How can a small helical protein grip a surface made largely of loops, where hydrophobic side chains lie among glutamates and exposed backbone? It has to cover the greasy groups without stranding the polar ones, which need hydrogen-bond partners once water is displaced. This was the problem posed by the target, a thiol:disulfide interchange protein DsbD N-terminal domain-containing protein from a Flavobacteriales bacterium. All structures and binding effects described here were computed, and none was measured.

Target sequence: MLQLLFSLSLVLSTHAGPPVSWNFSSQVDDDGTVQLRLEAVAEEGWHIYATELENELGPIPTTVRFKPSKDHELLGALVEPVPMEEFDPNFEMQVRYHSGKPVFTQRIKPFTSGSFVVEGEVEYMVCNDVTCLPPTAVPFRIGVPAQAPKP

Starting minibinder, 90 residues: QPSRTYAAQFELGKRILESRGLDPEGFSGVIVLLFRMYENRDDPAALEKAIRILQRHQERNGKPISEDEARELIEDMAEDFREEWDELRR

Predicted starting complex, target first:
Amino acid sequence: MLQLLFSLSLVLSTHAGPPVSWNFSSQVDDDGTVQLRLEAVAEEGWHIYATELENELGPIPTTVRFKPSKDHELLGALVEPVPMEEFDPNFEMQVRYHSGKPVFTQRIKPFTSGSFVVEGEVEYMVCNDVTCLPPTAVPFRIGVPAQAPKP
Amino acid sequence: QPSRTYAAQFELGKRILESRGLDPEGFSGVIVLLFRMYENRDDPAALEKAIRILQRHQERNGKPISEDEARELIEDMAEDFREEWDELRR
């Protein structure tokens, strides 16, 4: 019988969170290269845009920037999941986008056997069918553990 | 810092829309096109798309406006954006 008062409190506090969050991690492969993982977690109805869009007269695409470092080099381009292609009423155009839990990956080659950190940021814009939030960037620091000597 | 630039441009666009009684939520596409027009001055495609988005939104809200009225409003907002952004960048 005391549940009603607590429910009201929770409703008043639900307005603070962004509709997208990010998880960052690394995995060391058998050959000593490292895969960096950048996972977006979008709330239902919200989406972020692919890394390349058909033209510049639309939303801000997702961009990942890595801080240069003597501890590693990038191997190839960022890999993204296959995006959806649909009409976006916010921009009145066909767009490429991701919803749910898209994972972007970047391979790197370490130049040290010790542990190090890969720094950078992911810049993105998030929209639903009605509105967009301001474009923003999430800084990241991705730890890469010390590696055992290679066979 | 491109991410801080876009966020600041978006907030400027919101203020410009609000000053004219337009709801920034329903006009997010126009806000983005204001800073796209700033980046791509003299590109008529961005201007024309912003006009279409404004007209269609006003029509959906039961407040239809002519193309000439929408063009004037978009051009005025783009001018305000340019003047205020140039000032903020100094």

Each variant was made from the parent sequence, meaning the best design up to that point. Substitutions always refer to the binder.

## Variant 1: D43Q+A46V

Binder residues D43, in a loop, and A46, in helix 3, only grazed target L57. If D43Q+A46V were made, binding would be expected to stay about the same. V46 packed against L57 while Q43 remained marginal, so the extra hydrophobic contact apparently added little. The parent sequence was kept.

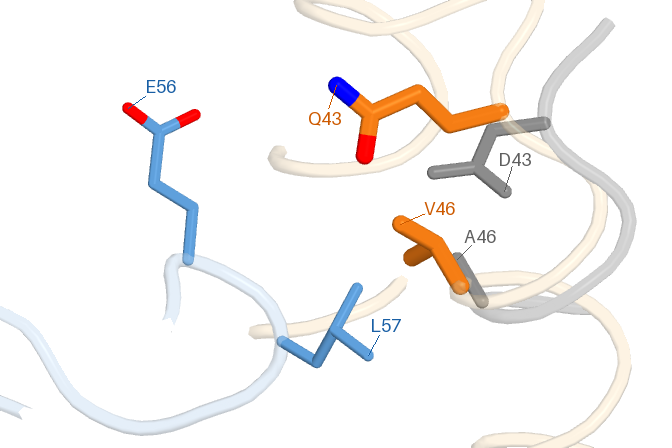
D43Q+A46V near target E56 and L57, with old side chains in gray, new ones in orange and target residues in blue. These views use one predicted model apiece and draw its polar contacts as dashes; only those that persist from model to model count as bonds in the text.

## Variant 2: E11W+R36S

In binder helix 1, E11 brushed target P134. In helix 2, R36 lay against target E56 and hydrogen-bonded to the backbone of E56, G58 and P59. Modelled with the target, E11W+R36S was seemingly a far weaker binder. W11 found no stable contact, and S36 scarcely reached the loop. Losing arginine's long reach was the likelier cause, although neither substitution was tested alone.

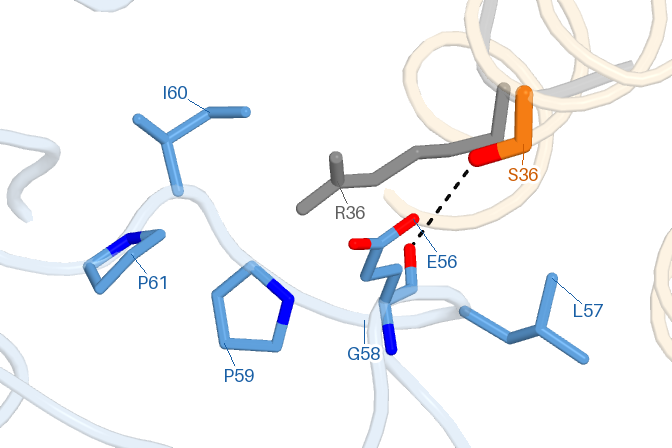
R36S beside the target segment from E56 to P61.

## Variant 3: V32A

V32, in binder helix 2, rested against target F91 and M125. Predicted binding by V32A trailed far behind that of the parent sequence. Alanine merely skimmed target G58, and binder S3 and F10 also lost contacts. Trimming the side chain probably left a hydrophobic patch underfilled.

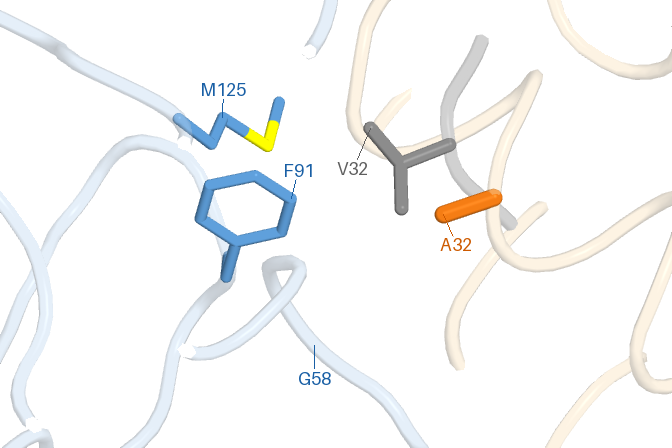
V32A with target G58, F91 and M125.

## Variant 4: F10A

The ring of F10, in binder helix 1, covered target M125, L133, P134 and P135. If F10A were made, binding would be expected to suffer greatly. A10 hardly reached the prolines, and binder S3 lost its hold on target E123 and A137. New packing by binder S28 and V32 apparently could not replace a broad nonpolar face.

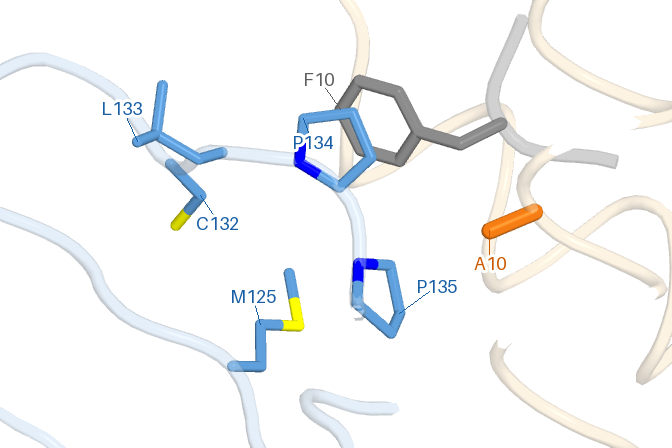
F10A with target M125 and C132 through P135.

## Variant 5: K49Y

From binder helix 3, K49 hydrogen-bonded to the backbone of target L57 and F91, linking separate loops. In the model, K49Y was seemingly a much weaker binder. It could not be placed reliably on the target, so its contacts were unknown. A rigid ring may have been a poor replacement for a flexible chain ending in an amine.

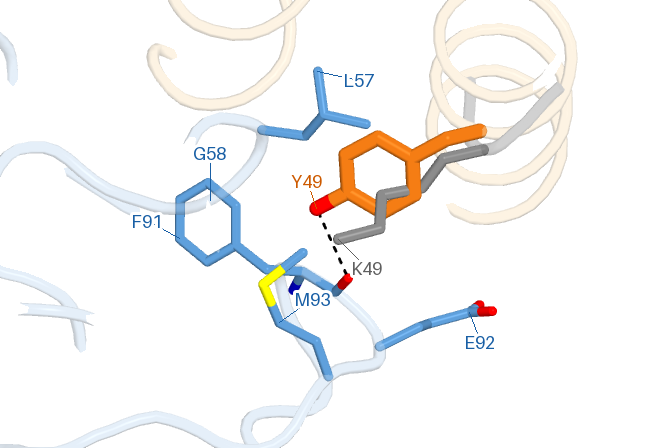
K49Y with target L57, G58, F91, E92 and M93.

## Variant 6: V32K+F35Y

In binder helix 2, V32 contacted target F91 and M125, and F35 leaned on target I60. Computed binding by V32K+F35Y fell short of that of the parent sequence. K32 exchanged valine's contacts for packing on I60 and hydrogen bonds to the target backbone at E56 and G58, while Y35 had no lasting contact. Lost packing or a partly buried charge could have been responsible.

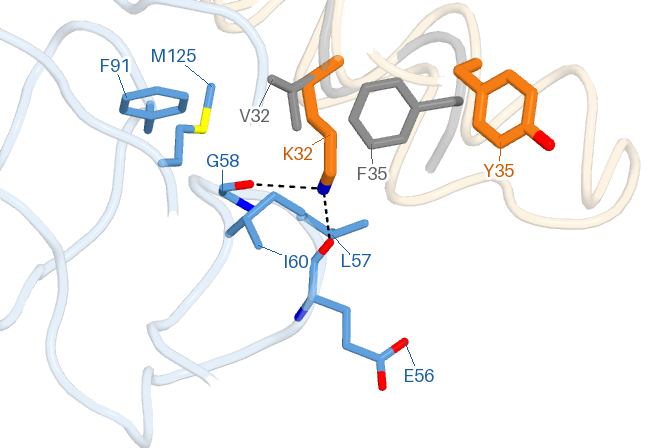
V32K+F35Y with target E56, G58, I60, F91 and M125.

## Variant 7: E25Y+G26S

E25, in binder helix 2, sat against target T131 and formed a backbone hydrogen bond to it, while its neighbour G26 grazed target V130. Were E25Y+G26S made, predicted binding would be severely compromised. The binder shifted, bringing Y25 onto target P134 and leaving S26 without a steady partner. Either substitution might have disturbed the original fit.

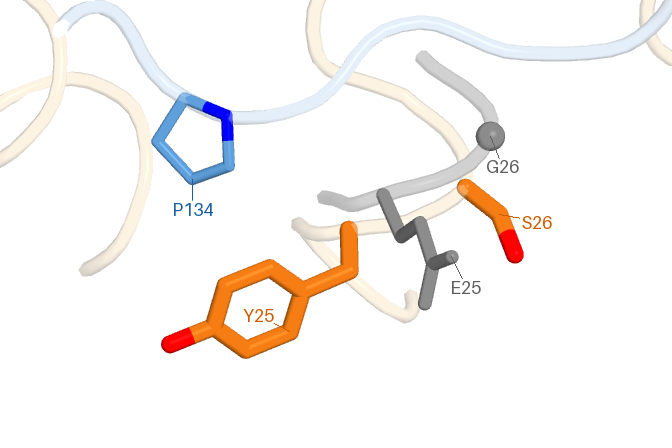
E25Y+G26S near target P134, with the old binder superimposed on the new pose.

## Variant 8: A46P

Binder A46 lay just within reach of target L57. The modelled A46P variant seemed little different as a binder and was not kept. P46 and its neighbour A45 packed against L57, but binder R36 lost its packing on target E56 and its hydrogen bonds to G58 and P59. Gains and losses may have cancelled.

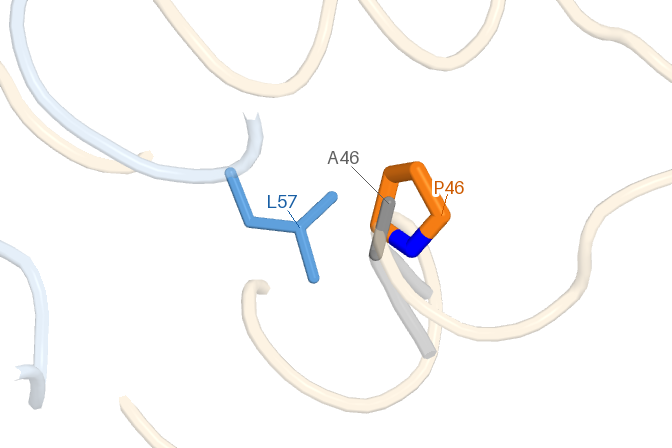
A46P beside target L57.

## Variant 9: E25R

Binder E25 held target T131 through packing and a backbone hydrogen bond. Predicted binding by E25R surpassed that of the parent sequence, and the substitution was carried forward. R25 kept only the backbone bond, and binder R36 lost its bond to target P59, so the contacts did not explain the gain. A positive charge may simply have suited this acidic target better.

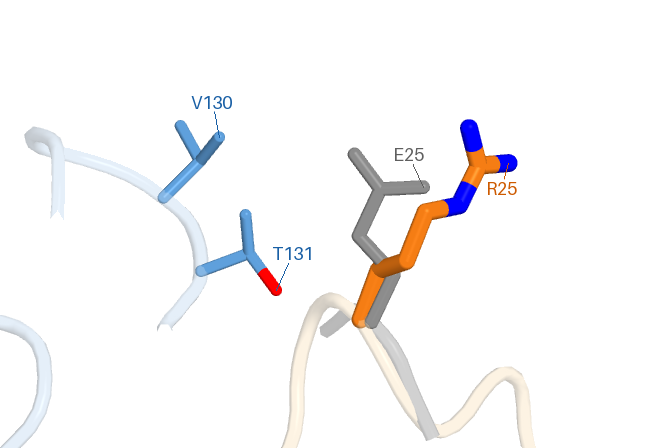
E25R with target V130 and T131.

## Variant 10: G26A+R56F

Binder G26 skimmed target V130, while R56, in helix 3, packed against target E92 and formed a salt bridge with it. If G26A+R56F were made, binding would be expected to weaken sharply. A26 remained peripheral, and F56 made no consistent contact. Removing the charge pair was the more plausible cause, though the alanine could not be excluded.

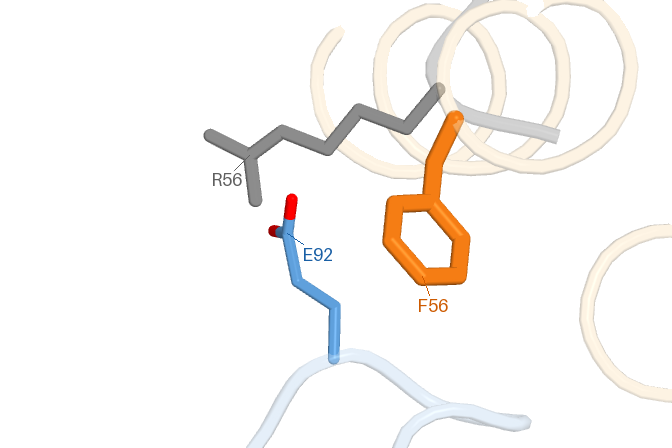
R56F beside target E92.

## Variant 11: F10L+V32A

Binder F10 covered target M125 and L133 through P135, and binder V32 met target F91 and M125. Modelled in complex, F10L+V32A appeared a far weaker binder. No dependable pose emerged. Both side chains had shrunk, probably eroding the hydrophobic contact, but V32A had been damaging alone, so the effect of leucine remained unknown.

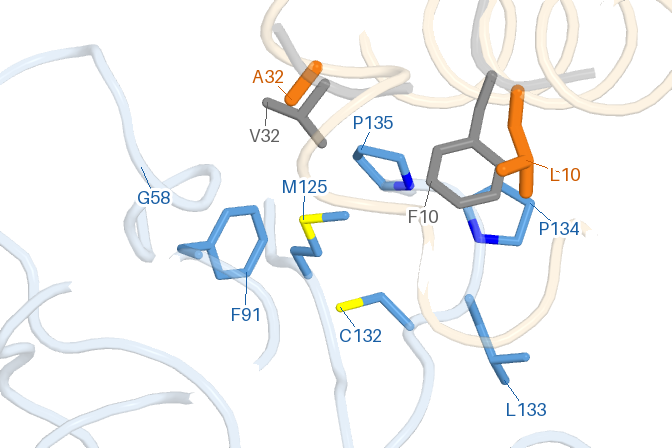
F10L+V32A overlaid on the earlier design's pose, with target G58, F91, M125 and C132 through P135.

## Variant 12: V32Q+R52Q

Binder V32 packed against target F91 and M125, whereas R52, in helix 3, had no regular partner on the target. Computed binding by V32Q+R52Q exceeded that of the parent sequence, and both substitutions were retained alongside E25R.

Q32 still touched M125 and also hydrogen-bonded to the backbone of target G58. Q52 settled against target E92, whose backbone gained a bond from binder K49, although binder S3 left target E123 and A137. Glutamine may have suited position 32 because it offered a neutral amide while preserving the M125 packing that alanine and lysine had lost. The credit, however, belonged to the pair.

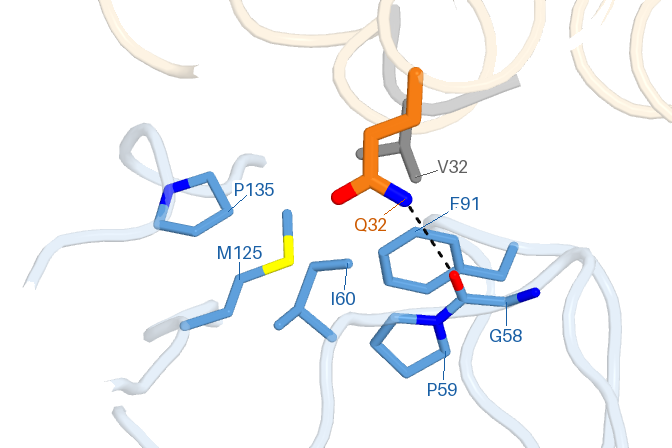
V32Q with target G58, P59, I60, F91, M125 and P135.

## Variant 13: I53L

I53, in binder helix 3, nestled against target F91 and E92. If I53L were made, predicted binding would be compromised. Leucine touched the same residues, but binder K49 lost its packing on target M93. Moving the side chain's branch point may have disturbed the neighbouring fit.

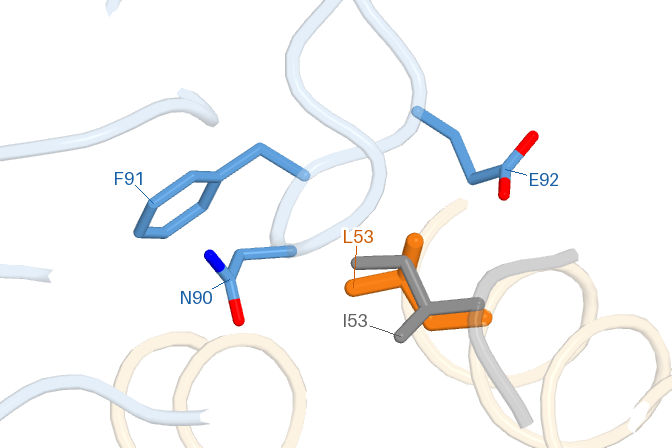
I53L with target N90, F91 and E92.

## Variant 14: S3P+I53L

S3, in binder helix 1, now rested on target T136, and binder I53 on target F91 and E92. The modelled S3P+I53L variant was seemingly a much weaker binder. L53 kept those partners, binder K49 again lost target M93, and P3 made no stable contact. The drop exceeded that for I53L alone, suggesting an added cost from proline, perhaps through losing T136.

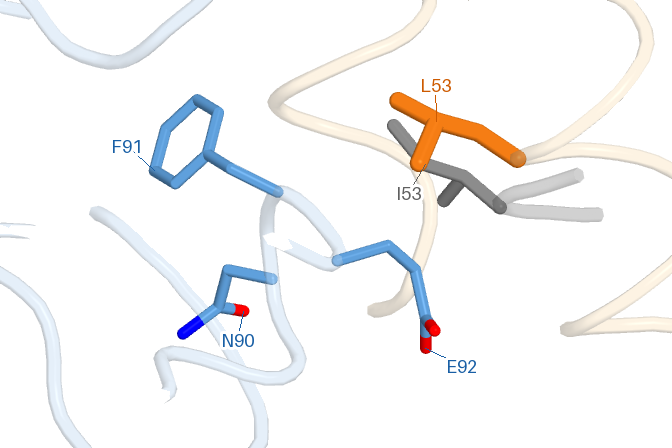
The I53L substitution of this pair, with target N90, F91 and E92.

## Variant 15: K14Q+R56S

K14, in binder helix 1, had no persistent target contact, while binder R56 lay against target E92. Predicted binding by K14Q+R56S trailed that of the parent sequence. Q14 stayed unengaged, S56 packed against and hydrogen-bonded to E92, and binder H57 bonded to the backbone of target P89. However, binder R60 lost its salt bridge to E92. That loss, or the positive charge removed by both substitutions, may have outweighed the new bonds.

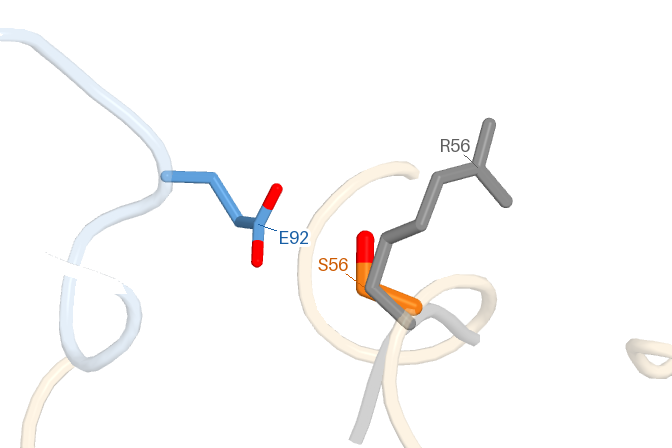
R56S beside target E92.

## Variant 16: A7E

A7, in binder helix 1, only brushed target P134. If A7E were made, binding would be expected to remain essentially untouched. E7 was equally marginal, probably leaving its charge in water, and the parent sequence stood.

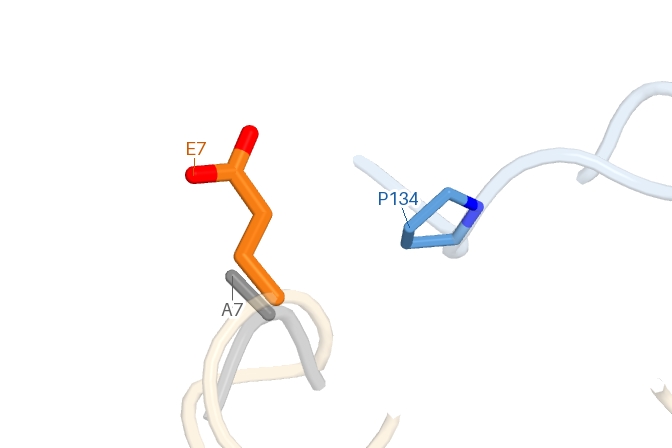
A7E beside target P134.

## The resulting design

The best design was variant 12, carrying E25R+V32Q+R52Q. Its predicted binding was far better than that of the starting design, and its interface was modelled with confidence.

Final sequence: QPSRTYAAQFELGKRILESRGLDPRGFSGVIQLLFRMYENRDDPAALEKAIQILQRHQERNGKPISEDEARELIEDMAEDFREEWDELRR

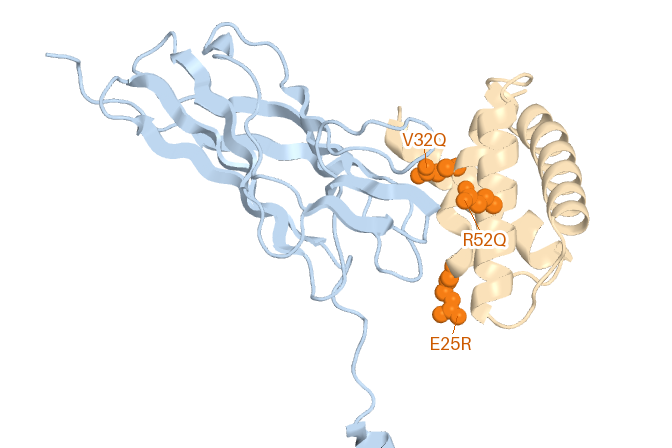
The whole final complex, with the target pale blue, the binder pale orange and the side chains of E25R+V32Q+R52Q as orange spheres.

## What this target wanted from a binder

The predictions favored hydrophobic cover bordered by polar groups that reached the target's backbone. In binder helix 1, aromatic Y6 and F10 together covered target I60, P134 and P135. In helix 2, R25 and S28 hydrogen-bonded to target T131 and C132, L33 met target L57, and R36 paired with target E56. Binder position 32 did best with a neutral side chain large enough to reach target M125, particularly glutamine accompanied by Q52.

In helix 3, the predictions preferred lysine to tyrosine at 49, where it bonded to the target backbone, and isoleucine to leucine at 53, against target F91. Binder Q52, R56 and R60 surrounded target E92 with long polar or basic side chains.

They disfavored alanine at binder positions 10 and 32 and, on the less direct evidence of paired substitutions, proline at 3, the combinations E25Y+G26S and V32K+F35Y, and removal of arginine at 36 or 56. The substitutions tried at peripheral positions 7, 43 and 46 made little predicted difference.